The target was Topoisomerase I damage affected protein 2 from Agaricomycotina, possibly a single domain of it.

Target sequence: MMSPTGLRSPSNPRSAAASPRPSFDSDLLRAYMKKLLQSTLQTATWPPARERDRVKAWMKEIGERVKERMLEIQPRGYKYIVMTQINENLGQGGRADMVCHWEDTDTVAQEMFANESIICICVAFAVRTI

Starting antibody Fv, with VH written as H: and VL as L:, each numbered sequentially along its own chain: VH: EVQLVESGGGLVQPGGSLRLSCAASEFDIDLYGMSWVRQAPGKGLEWVSVINSLDNTYYADSVKGRFTISRDSSKNTLYLQMNSLRAEDTAVYYCARLKLPYVFEYWGQGTLVTVSS VL: DIQMTQPPSPLFASVGDRVTITCRASQSIEDDLAWYQQKPGKAPKLLIYKADTLQSGVPSRFSGSGSETEFTLTISSLQPDDFATYYCQQSYSNPLTFGQGTKVEIK

This is the structural model for those sequences.
């Protein structure tokens, strides 16, 4: 299970003064991601091996929608990376965490969806480029 | 296939009001930005309003204060409430779904609004 | 406001011609430009976005190029179905603005 707060690493001490640079609102993105995962995967079941391309198609659709949403939130000044992982839900345990070295304007949004058959984790990074 | 069907157009007197509807199918209207674009007879395209996935709304100066864009998630429908209508608001009104910030990917067939005495 | 300018209309052409339609922005819009095709009595149809990216389902005879302030839409070999009005649109900033359109008519 991934930690939603894995970005607690010490921040890089840069400017203390307020910057006119816009920041990325990850809370807005998380709300969208939660709705998107539910809408896309609510009735999803882990496909047989012959239909494995179905999982790839879900990951691609989710990634594209999240990326376009990030561009709608902040069209300039950031690079975006979206990682989507879907596993079969076999009742297994697991943990994952993330440690970053980045700046105060960089952020990450993470959402998870699970039903009886699948587990999906989606992680979206917004990295300031200017 | 994505479908957008506008309705609610018609003849209205100056100063009157009208509400346009755009029924969406094959996608969840809350997951996309949506927009209204109009075209006066024999004229080019003019952007009217957008509601983005955050429910932030933006309006062209010519309609600001008079028109209100909204959506109803339970009906999967976009609306344009038009008040204080003027002759220059006469146009075909198109509903559109946005691709990337503010590119009009899919369009409905339009509904005609005529503002005339 | 960013003004989008297209050359005087109409543009006369014959089937098979290479047709180029230009669009100029009053300030840099980077590559945030889209092209639409509209036929009489029909809704516009997206052809190109981000200046040069072809929308899914659009014939490969359509292409776009340009950046900053100067953009072109090219139809490599005009077909009978391509007689229409073409609009450019900047997606860089609000208010969103269109060119006034370029009508391609039969010569």

Nothing here was measured: the structures were modelled, and the effect of each mutation on binding was judged by computer from the predicted interface.

## Candidate 1: H:D30P, H:G33T and H:L100K

The first candidate combined H:D30P and H:G33T in CDR-H1 with H:L100K in CDR-H3, and was predicted to diminish binding. The mutations replaced an acid with a rigid ring, glycine with a branched polar residue, and a greasy side chain with a positive charge. Neither the starting design nor the candidate was placed reliably on the target, so no contact could explain the result. The starting design remained the working design.

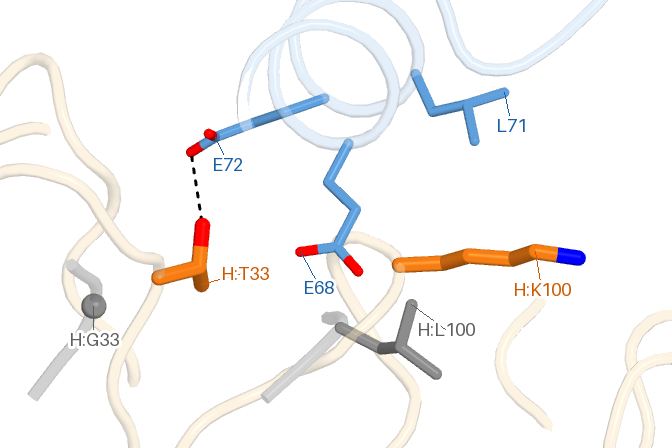
Close-up of H:L100K and H:G33T near the target's Glu68, Leu71 and Glu72, with old side chains gray, new ones orange and target residues blue. Throughout, dashed lines are the polar contacts of just the one model drawn; some don't hold up in repeat predictions, and the text doesn't count them.

## Candidate 2: H:Y32H and H:P101K

H:Y32H in CDR-H1 and H:P101K in CDR-H3 were together predicted to destabilize the complex. The first exchanged a phenol for a smaller, more polar imidazole; the second put a flexible, charged chain where a proline had been. The binding pose was again too uncertain to read contacts from, so the cause stayed open. The starting design was kept.

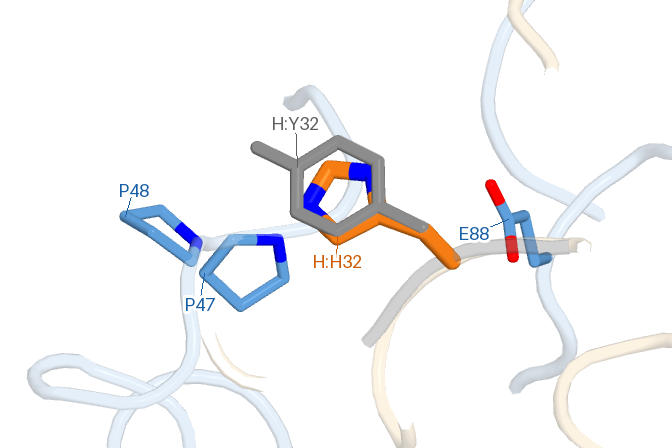
Close-up of H:Y32H near the target's Pro47, Pro48 and Glu88, with the old binder laid onto the new pose.

## Candidate 3: H:S53T and L:Y92H

With H:S53T in CDR-H2 and L:Y92H in CDR-L3, the modelled interaction got stronger, and this candidate became the working design. A readable interface now appeared. H:Thr53 lay against the target's Tyr32 and Glu72, and both its backbone and its side chain hydrogen-bonded to Arg69 and Glu72. L:His92 had no lasting contact with the target. Threonine keeps serine's hydroxyl and adds a methyl group, which probably suited a spot offering both polar partners and a surface to pack against. Still, the two mutations were not separated, and the earlier contacts were unknown.

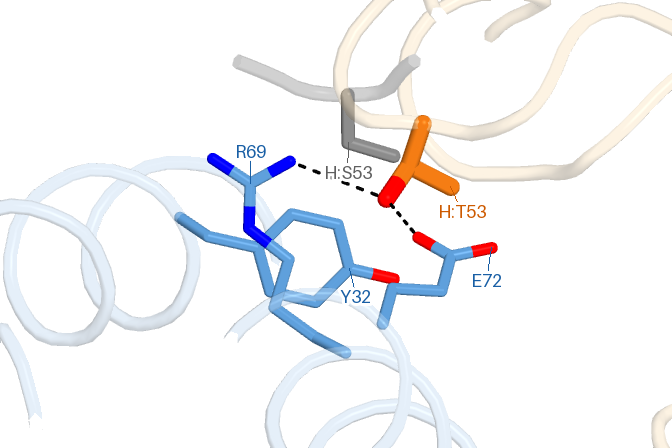
Close-up of H:S53T near the target's Tyr32, Arg69 and Glu72.

## Candidate 4: H:Y32F, H:L100F and H:P101G

H:Y32F in CDR-H1, joined by H:L100F and H:P101G in CDR-H3, was predicted to stabilize the complex, and the trio was carried forward. H:Tyr32 had hydrogen-bonded to the target's Glu61 and packed on Arg65; H:Phe32 kept only the packing. H:Leu100 had touched Glu68, partly through a backbone hydrogen bond, whereas H:Phe100 packed on Glu61, Glu64 and Arg65. The backbone bond to Glu68 now came from H:Gly101, where proline had made no steady contact.

The binder also shifted, bringing H:Glu105 into a salt bridge with Arg65 but H:Arg97 close to that same positive charge. The larger aromatic surface at position 100 may have helped, though no single mutation can claim the gain.

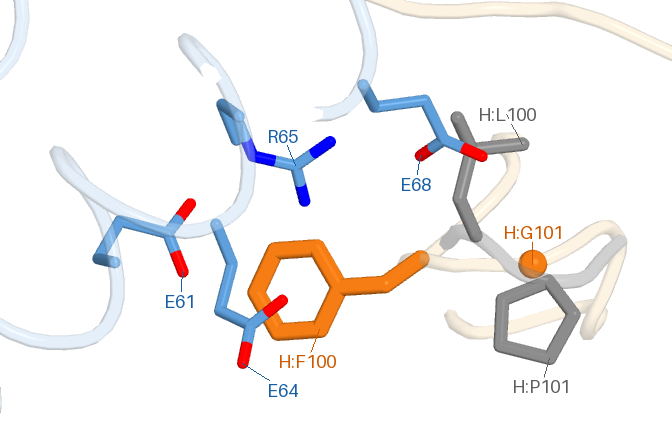
Close-up of H:L100F and H:P101G near the target's Glu61, Glu64, Arg65 and Glu68, with the old binder laid onto the new pose.

## Candidate 5: H:L98A and H:F100L

Two CDR-H3 side chains were trimmed, by H:L98A and H:F100L, and the modelled interaction got weaker. Position 98 made only slight contact with the target's Arg65 before and after. H:Leu100 gave up the packing on Glu61, Glu64 and Arg65 and returned to Glu68, while H:Gly101 lost its backbone hydrogen bond there. Less aromatic surface at position 100 is a plausible reason, but the pose moved and both mutations were present. The working design did not change.

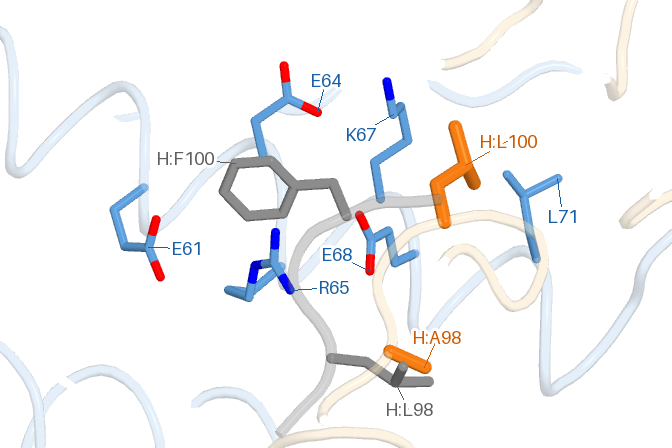
Close-up of H:F100L and H:L98A near the target's Glu61, Glu64, Arg65, Lys67, Glu68 and Leu71.

## Candidate 6: H:F32Y and H:L54R

H:F32Y in CDR-H1 and H:L54R in CDR-H2 were predicted to diminish binding greatly. In the working design, H:Phe32 packed on the target's Arg65, and H:Leu54 on Arg69, Glu72 and Ile73. The candidate had no trustworthy pose to compare. Arginine at position 54 would bring a positive charge towards Arg69, a likely penalty, but the share owed to H:F32Y is unknown. The candidate was set aside.

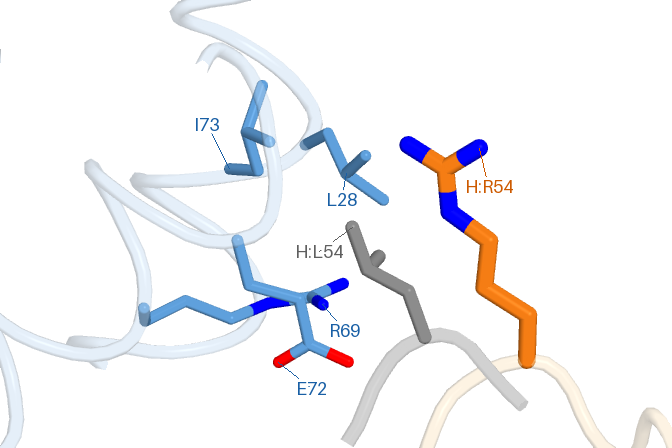
Close-up of H:L54R near the target's Leu28, Arg69, Glu72 and Ile73.

## Candidate 7: H:L31F and H:Y102F

H:L31F in CDR-H1 and H:Y102F in CDR-H3 were together predicted to destabilize the complex severely. H:Leu31 had packed on the target's Tyr32, Lys35 and Leu36, with a backbone hydrogen bond to Tyr32; H:Tyr102 had only grazed Glu68. No dependable pose came back for the pair. Phenylalanine is bulkier than leucine and may have fitted poorly at position 31, though the loss could not be divided between the two. The working design stood.

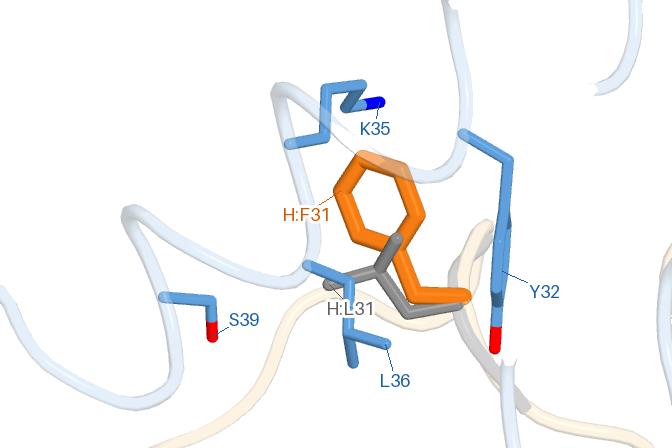
Close-up of H:L31F near the target's Tyr32, Lys35, Leu36 and Ser39, with the variant laid onto the earlier design's pose.

## Candidate 8: H:L31W and H:R97Y

This candidate paired H:L31W in CDR-H1 with H:R97Y in CDR-H3, and the modelled interaction got far weaker. Tryptophan is larger still than phenylalanine, so crowding at position 31 is again a reasonable suspicion. H:R97Y removed a positive charge lying near the target's Arg65, which might have been expected to help, yet no benefit showed overall. Without a reliable pose, the contacts could not settle the matter. The working design was retained.

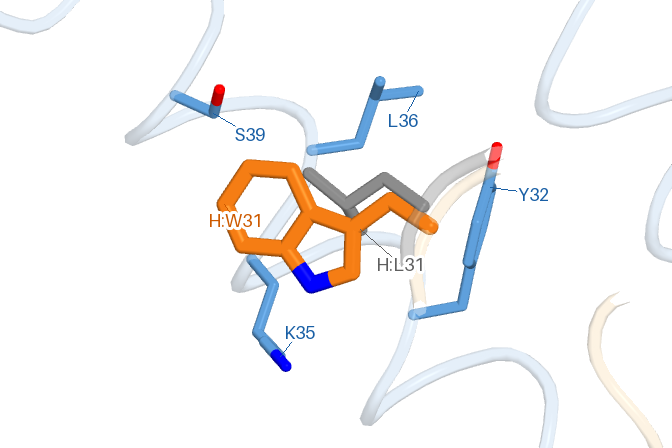
Close-up of H:L31W near the target's Tyr32, Lys35, Leu36 and Ser39, with the variant laid onto the earlier design's pose.

## Candidate 9: H:N56R and H:F100L

H:N56R in CDR-H2, together with H:F100L in CDR-H3, was predicted to diminish binding. The arginine side chain gained a hydrogen bond to the backbone of the target's Glu72, where asparagine had made only a light touch. Meanwhile, H:Leu100 packed on Glu64 alone, without H:Phe100's contacts to Glu61 and Arg65, and the shifted pose lost the salt bridge between H:Glu105 and Arg65. The new hydrogen bond probably did not repay those losses. The working design stayed in place.

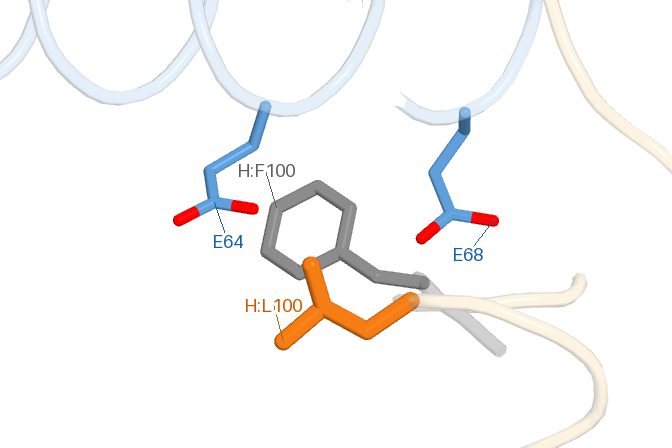
Close-up of H:F100L near the target's Glu64 and Glu68, with the old binder laid onto the new pose.

## Candidate 10: H:L31I

H:L31I, a lone mutation in CDR-H1, was predicted to destabilize the complex. Isoleucine kept the backbone hydrogen bond to the target's Tyr32 and the packing on Tyr32 and Lys35, but no longer packed on Leu36. Nearby, H:Thr53 lost its packing and backbone hydrogen bond to Glu72, and H:Glu105 came close to the like-charged Glu61. Since leucine and isoleucine are similarly greasy, the difference in branching shape is the likelier cause. Leucine stayed in the working design.

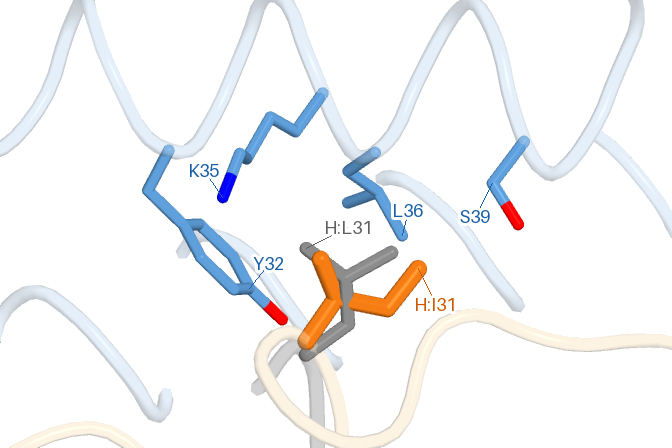
Close-up of H:L31I near the target's Tyr32, Lys35, Leu36 and Ser39.

## Candidate 11: L:N94L

L:N94L, a single mutation in CDR-L3, was predicted to boost binding, and it entered the working design. It exchanged a polar side chain for a greasy one, yet neither residue had a steady contact with the target. The contacts therefore offer no explanation for the gain.

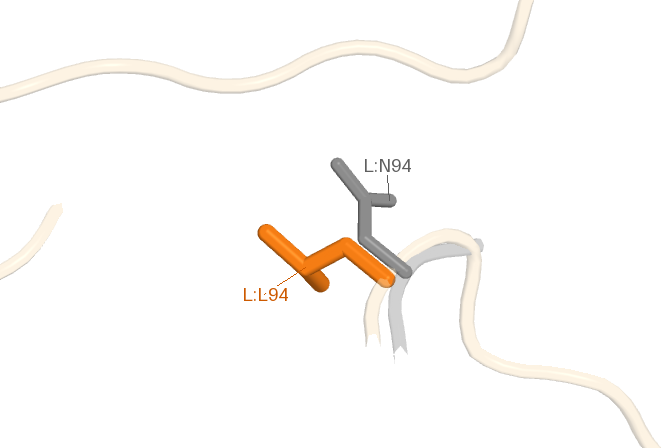
Close-up of L:N94L, with no target residue close enough to be drawn.

## Candidate 12: H:R97W and H:G101Y

Two bulky aromatics entered CDR-H3 through H:R97W and H:G101Y, and the complex was predicted to be strongly destabilized. H:Trp97 packed on the target's Arg65, replacing a close approach of like charges. H:Tyr101, however, merely brushed Glu68, and glycine's backbone hydrogen bond to that residue was gone. Bulk at position 101 may have disturbed the loop, but the pose shifted and the mutations were not tested apart. Neither was kept.

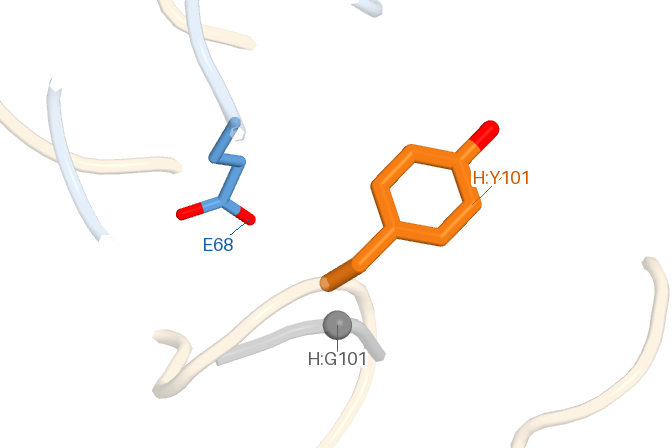
Close-up of H:G101Y near the target's Glu68.

## Candidate 13: H:N56F

H:N56F, made alone in CDR-H2, weakened the modelled interaction. Both asparagine and phenylalanine made only marginal contact with the target's Glu72, so the added aromatic surface found little to pack on. Elsewhere, H:Leu98 lost its backbone hydrogen bond to Arg65, which may account for part of the decline. Asparagine remained.

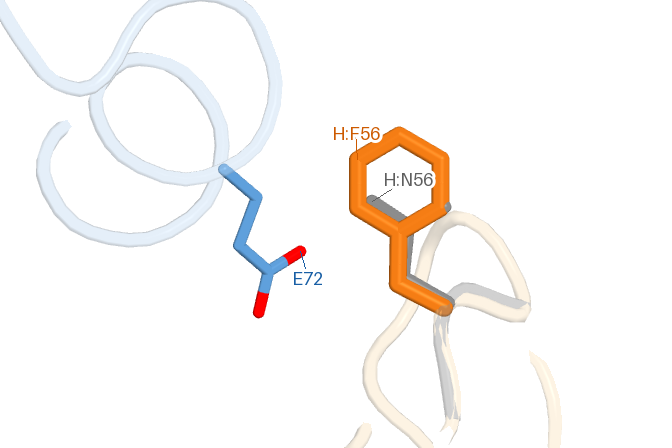
Close-up of H:N56F near the target's Glu72.

## Candidate 14: H:F32A, H:N52S and H:L98T

H:F32A in CDR-H1, H:N52S in CDR-H2 and H:L98T in CDR-H3 were together predicted to diminish binding sharply. H:Ala32 and H:Ser52 kept only faint contact with the target's Arg65 and Glu72, respectively, where the larger residues had packed. H:Thr98 preserved the backbone hydrogen bond to Arg65. H:Phe100 also lost its packing on Glu61 and Arg65, and H:Thr53 its packing on Tyr32. Lost side-chain surface is the likeliest common thread, with no way to rank the three mutations. The working design was unchanged.

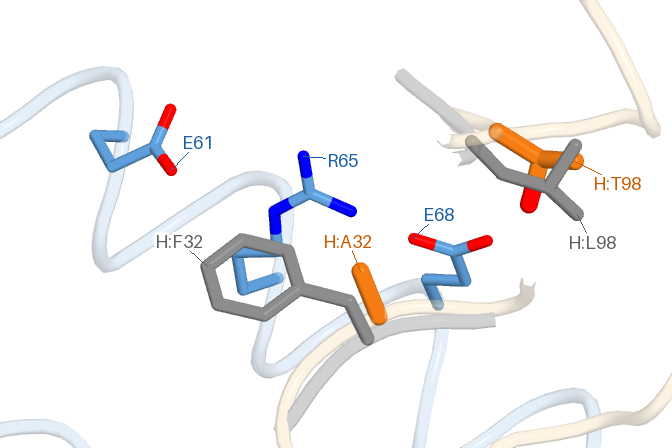
Close-up of H:L98T and H:F32A near the target's Glu61, Arg65 and Glu68.

## Candidate 15: H:N52K and H:G101E

With H:N52K in CDR-H2 and H:G101E in CDR-H3, the complex was predicted to be much less stable. H:Lys52 still packed on the target's Glu72. H:Glu101 retained the backbone hydrogen bond to Glu68 but placed a second negative charge beside it, and that repulsion probably hurt. H:Thr53 lost its packing on Glu72, while H:Leu54 gained a backbone hydrogen bond there. The pair was not adopted.

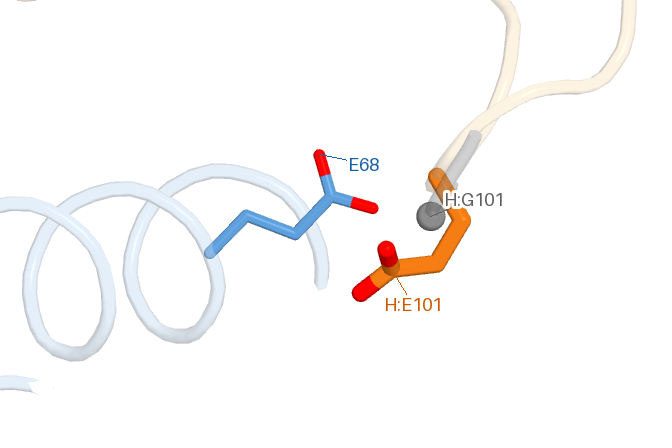
Close-up of H:G101E near the target's Glu68.

## Candidate 16: H:D30M, H:L54I and H:E105L

H:D30M in CDR-H1, H:L54I in CDR-H2 and H:E105L in CDR-H3 were predicted to diminish binding severely. In the working design, H:Asp30 formed a salt bridge with the target's Lys35 and H:Glu105 one with Arg65, while H:Leu54 packed on Leu28, Arg69, Glu72 and Ile73. Methionine and leucine carry no charge, so neither could keep its salt bridge, a probable contributor. The effect of H:L54I could not be isolated, and the new pose was unreliable. All three were dropped.

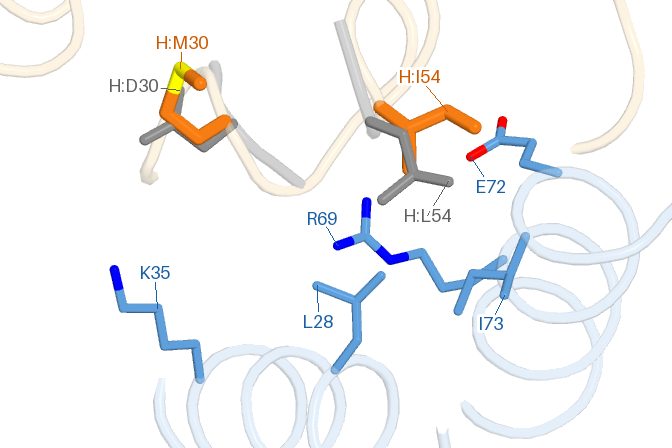
Close-up of H:L54I and H:D30M near the target's Leu28, Lys35, Arg69, Glu72 and Ile73.

## Candidate 17: H:N52R and H:L54N

H:N52R and H:L54N, both in CDR-H2, left the modelled interaction far weaker. H:Asn52 had packed on the target's Glu72, and H:Leu54 on Leu28, Arg69, Glu72 and Ile73. Asparagine is polar and a poor replacement for leucine beside Leu28 and Ile73, which may explain some of the loss. No dependable pose was available to test that idea, and the mutations came together. The working design was not replaced.

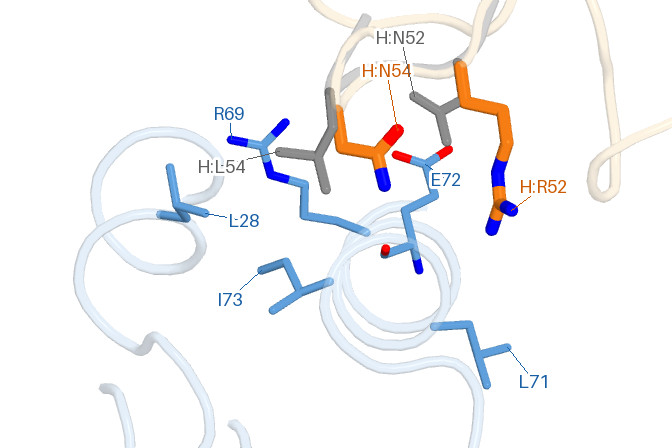
Close-up of H:L54N and H:N52R near the target's Leu28, Arg69, Leu71, Glu72 and Ile73, with the variant laid onto the earlier design's pose.

## The final design

The best design overall was candidate 11, carrying H:Y32F, H:S53T, H:L100F, H:P101G, L:Y92H and L:N94L. It was predicted to bind far more strongly than the starting design, with moderate confidence in its interface.

Final sequence: VH: EVQLVESGGGLVQPGGSLRLSCAASEFDIDLFGMSWVRQAPGKGLEWVSVINTLDNTYYADSVKGRFTISRDSSKNTLYLQMNSLRAEDTAVYYCARLKFGYVFEYWGQGTLVTVSS VL: DIQMTQPPSPLFASVGDRVTITCRASQSIEDDLAWYQQKPGKAPKLLIYKADTLQSGVPSRFSGSGSETEFTLTISSLQPDDFATYYCQQSHSLPLTFGQGTKVEIK

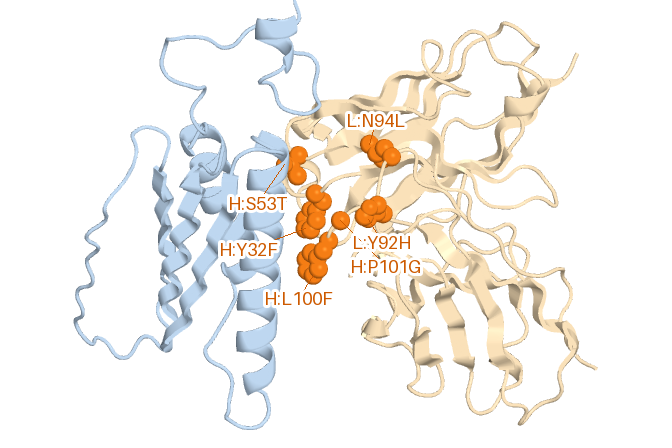
The whole final complex, with the target pale blue, the binder pale orange, and the side chains that differ from the start as orange spheres.

## What this target wants from a binder

The predicted site was a helical surface with greasy patches among many charges, and the heavy chain made all the steady contacts.

In CDR-H1, the predictions favor leucine at position 31, against the target's Tyr32, Lys35 and Leu36. Isoleucine alone was predicted to diminish binding there, and phenylalanine and tryptophan appeared only in pairs with much larger predicted losses. Phenylalanine at 32 packed on Arg65, and aspartates at 28 and 30 paired with Lys35, although position 28 was never varied.

In CDR-H2, threonine at 53 suited Tyr32, Arg69 and Glu72, while leucine at 54 covered Leu28 and Ile73. Arginine, isoleucine and asparagine at 54 all accompanied large predicted losses, always with partner mutations. Asparagine looks the safer choice at 52 and 56; of the replacements tried, only H:N56F was tested alone.

In CDR-H3, the predictions favor phenylalanine at 100 over leucine, whose return twice accompanied a weaker modelled interaction, each time in a pair. Glycine at 101 offered its backbone to Glu68; tyrosine and glutamate there accompanied large predicted losses. Glutamate at 105 matched Arg65. Arginine at 97 sat near that same positive charge, yet neither pair that replaced it was predicted to help, so its role is unclear.

The things to avoid, then, are extra negative charge beside Glu68, lost acids opposite Lys35 and Arg65, and polar or charged substitutes for leucine 54. The predicted light-chain gain from L:N94L is worth keeping, but its cause is unknown.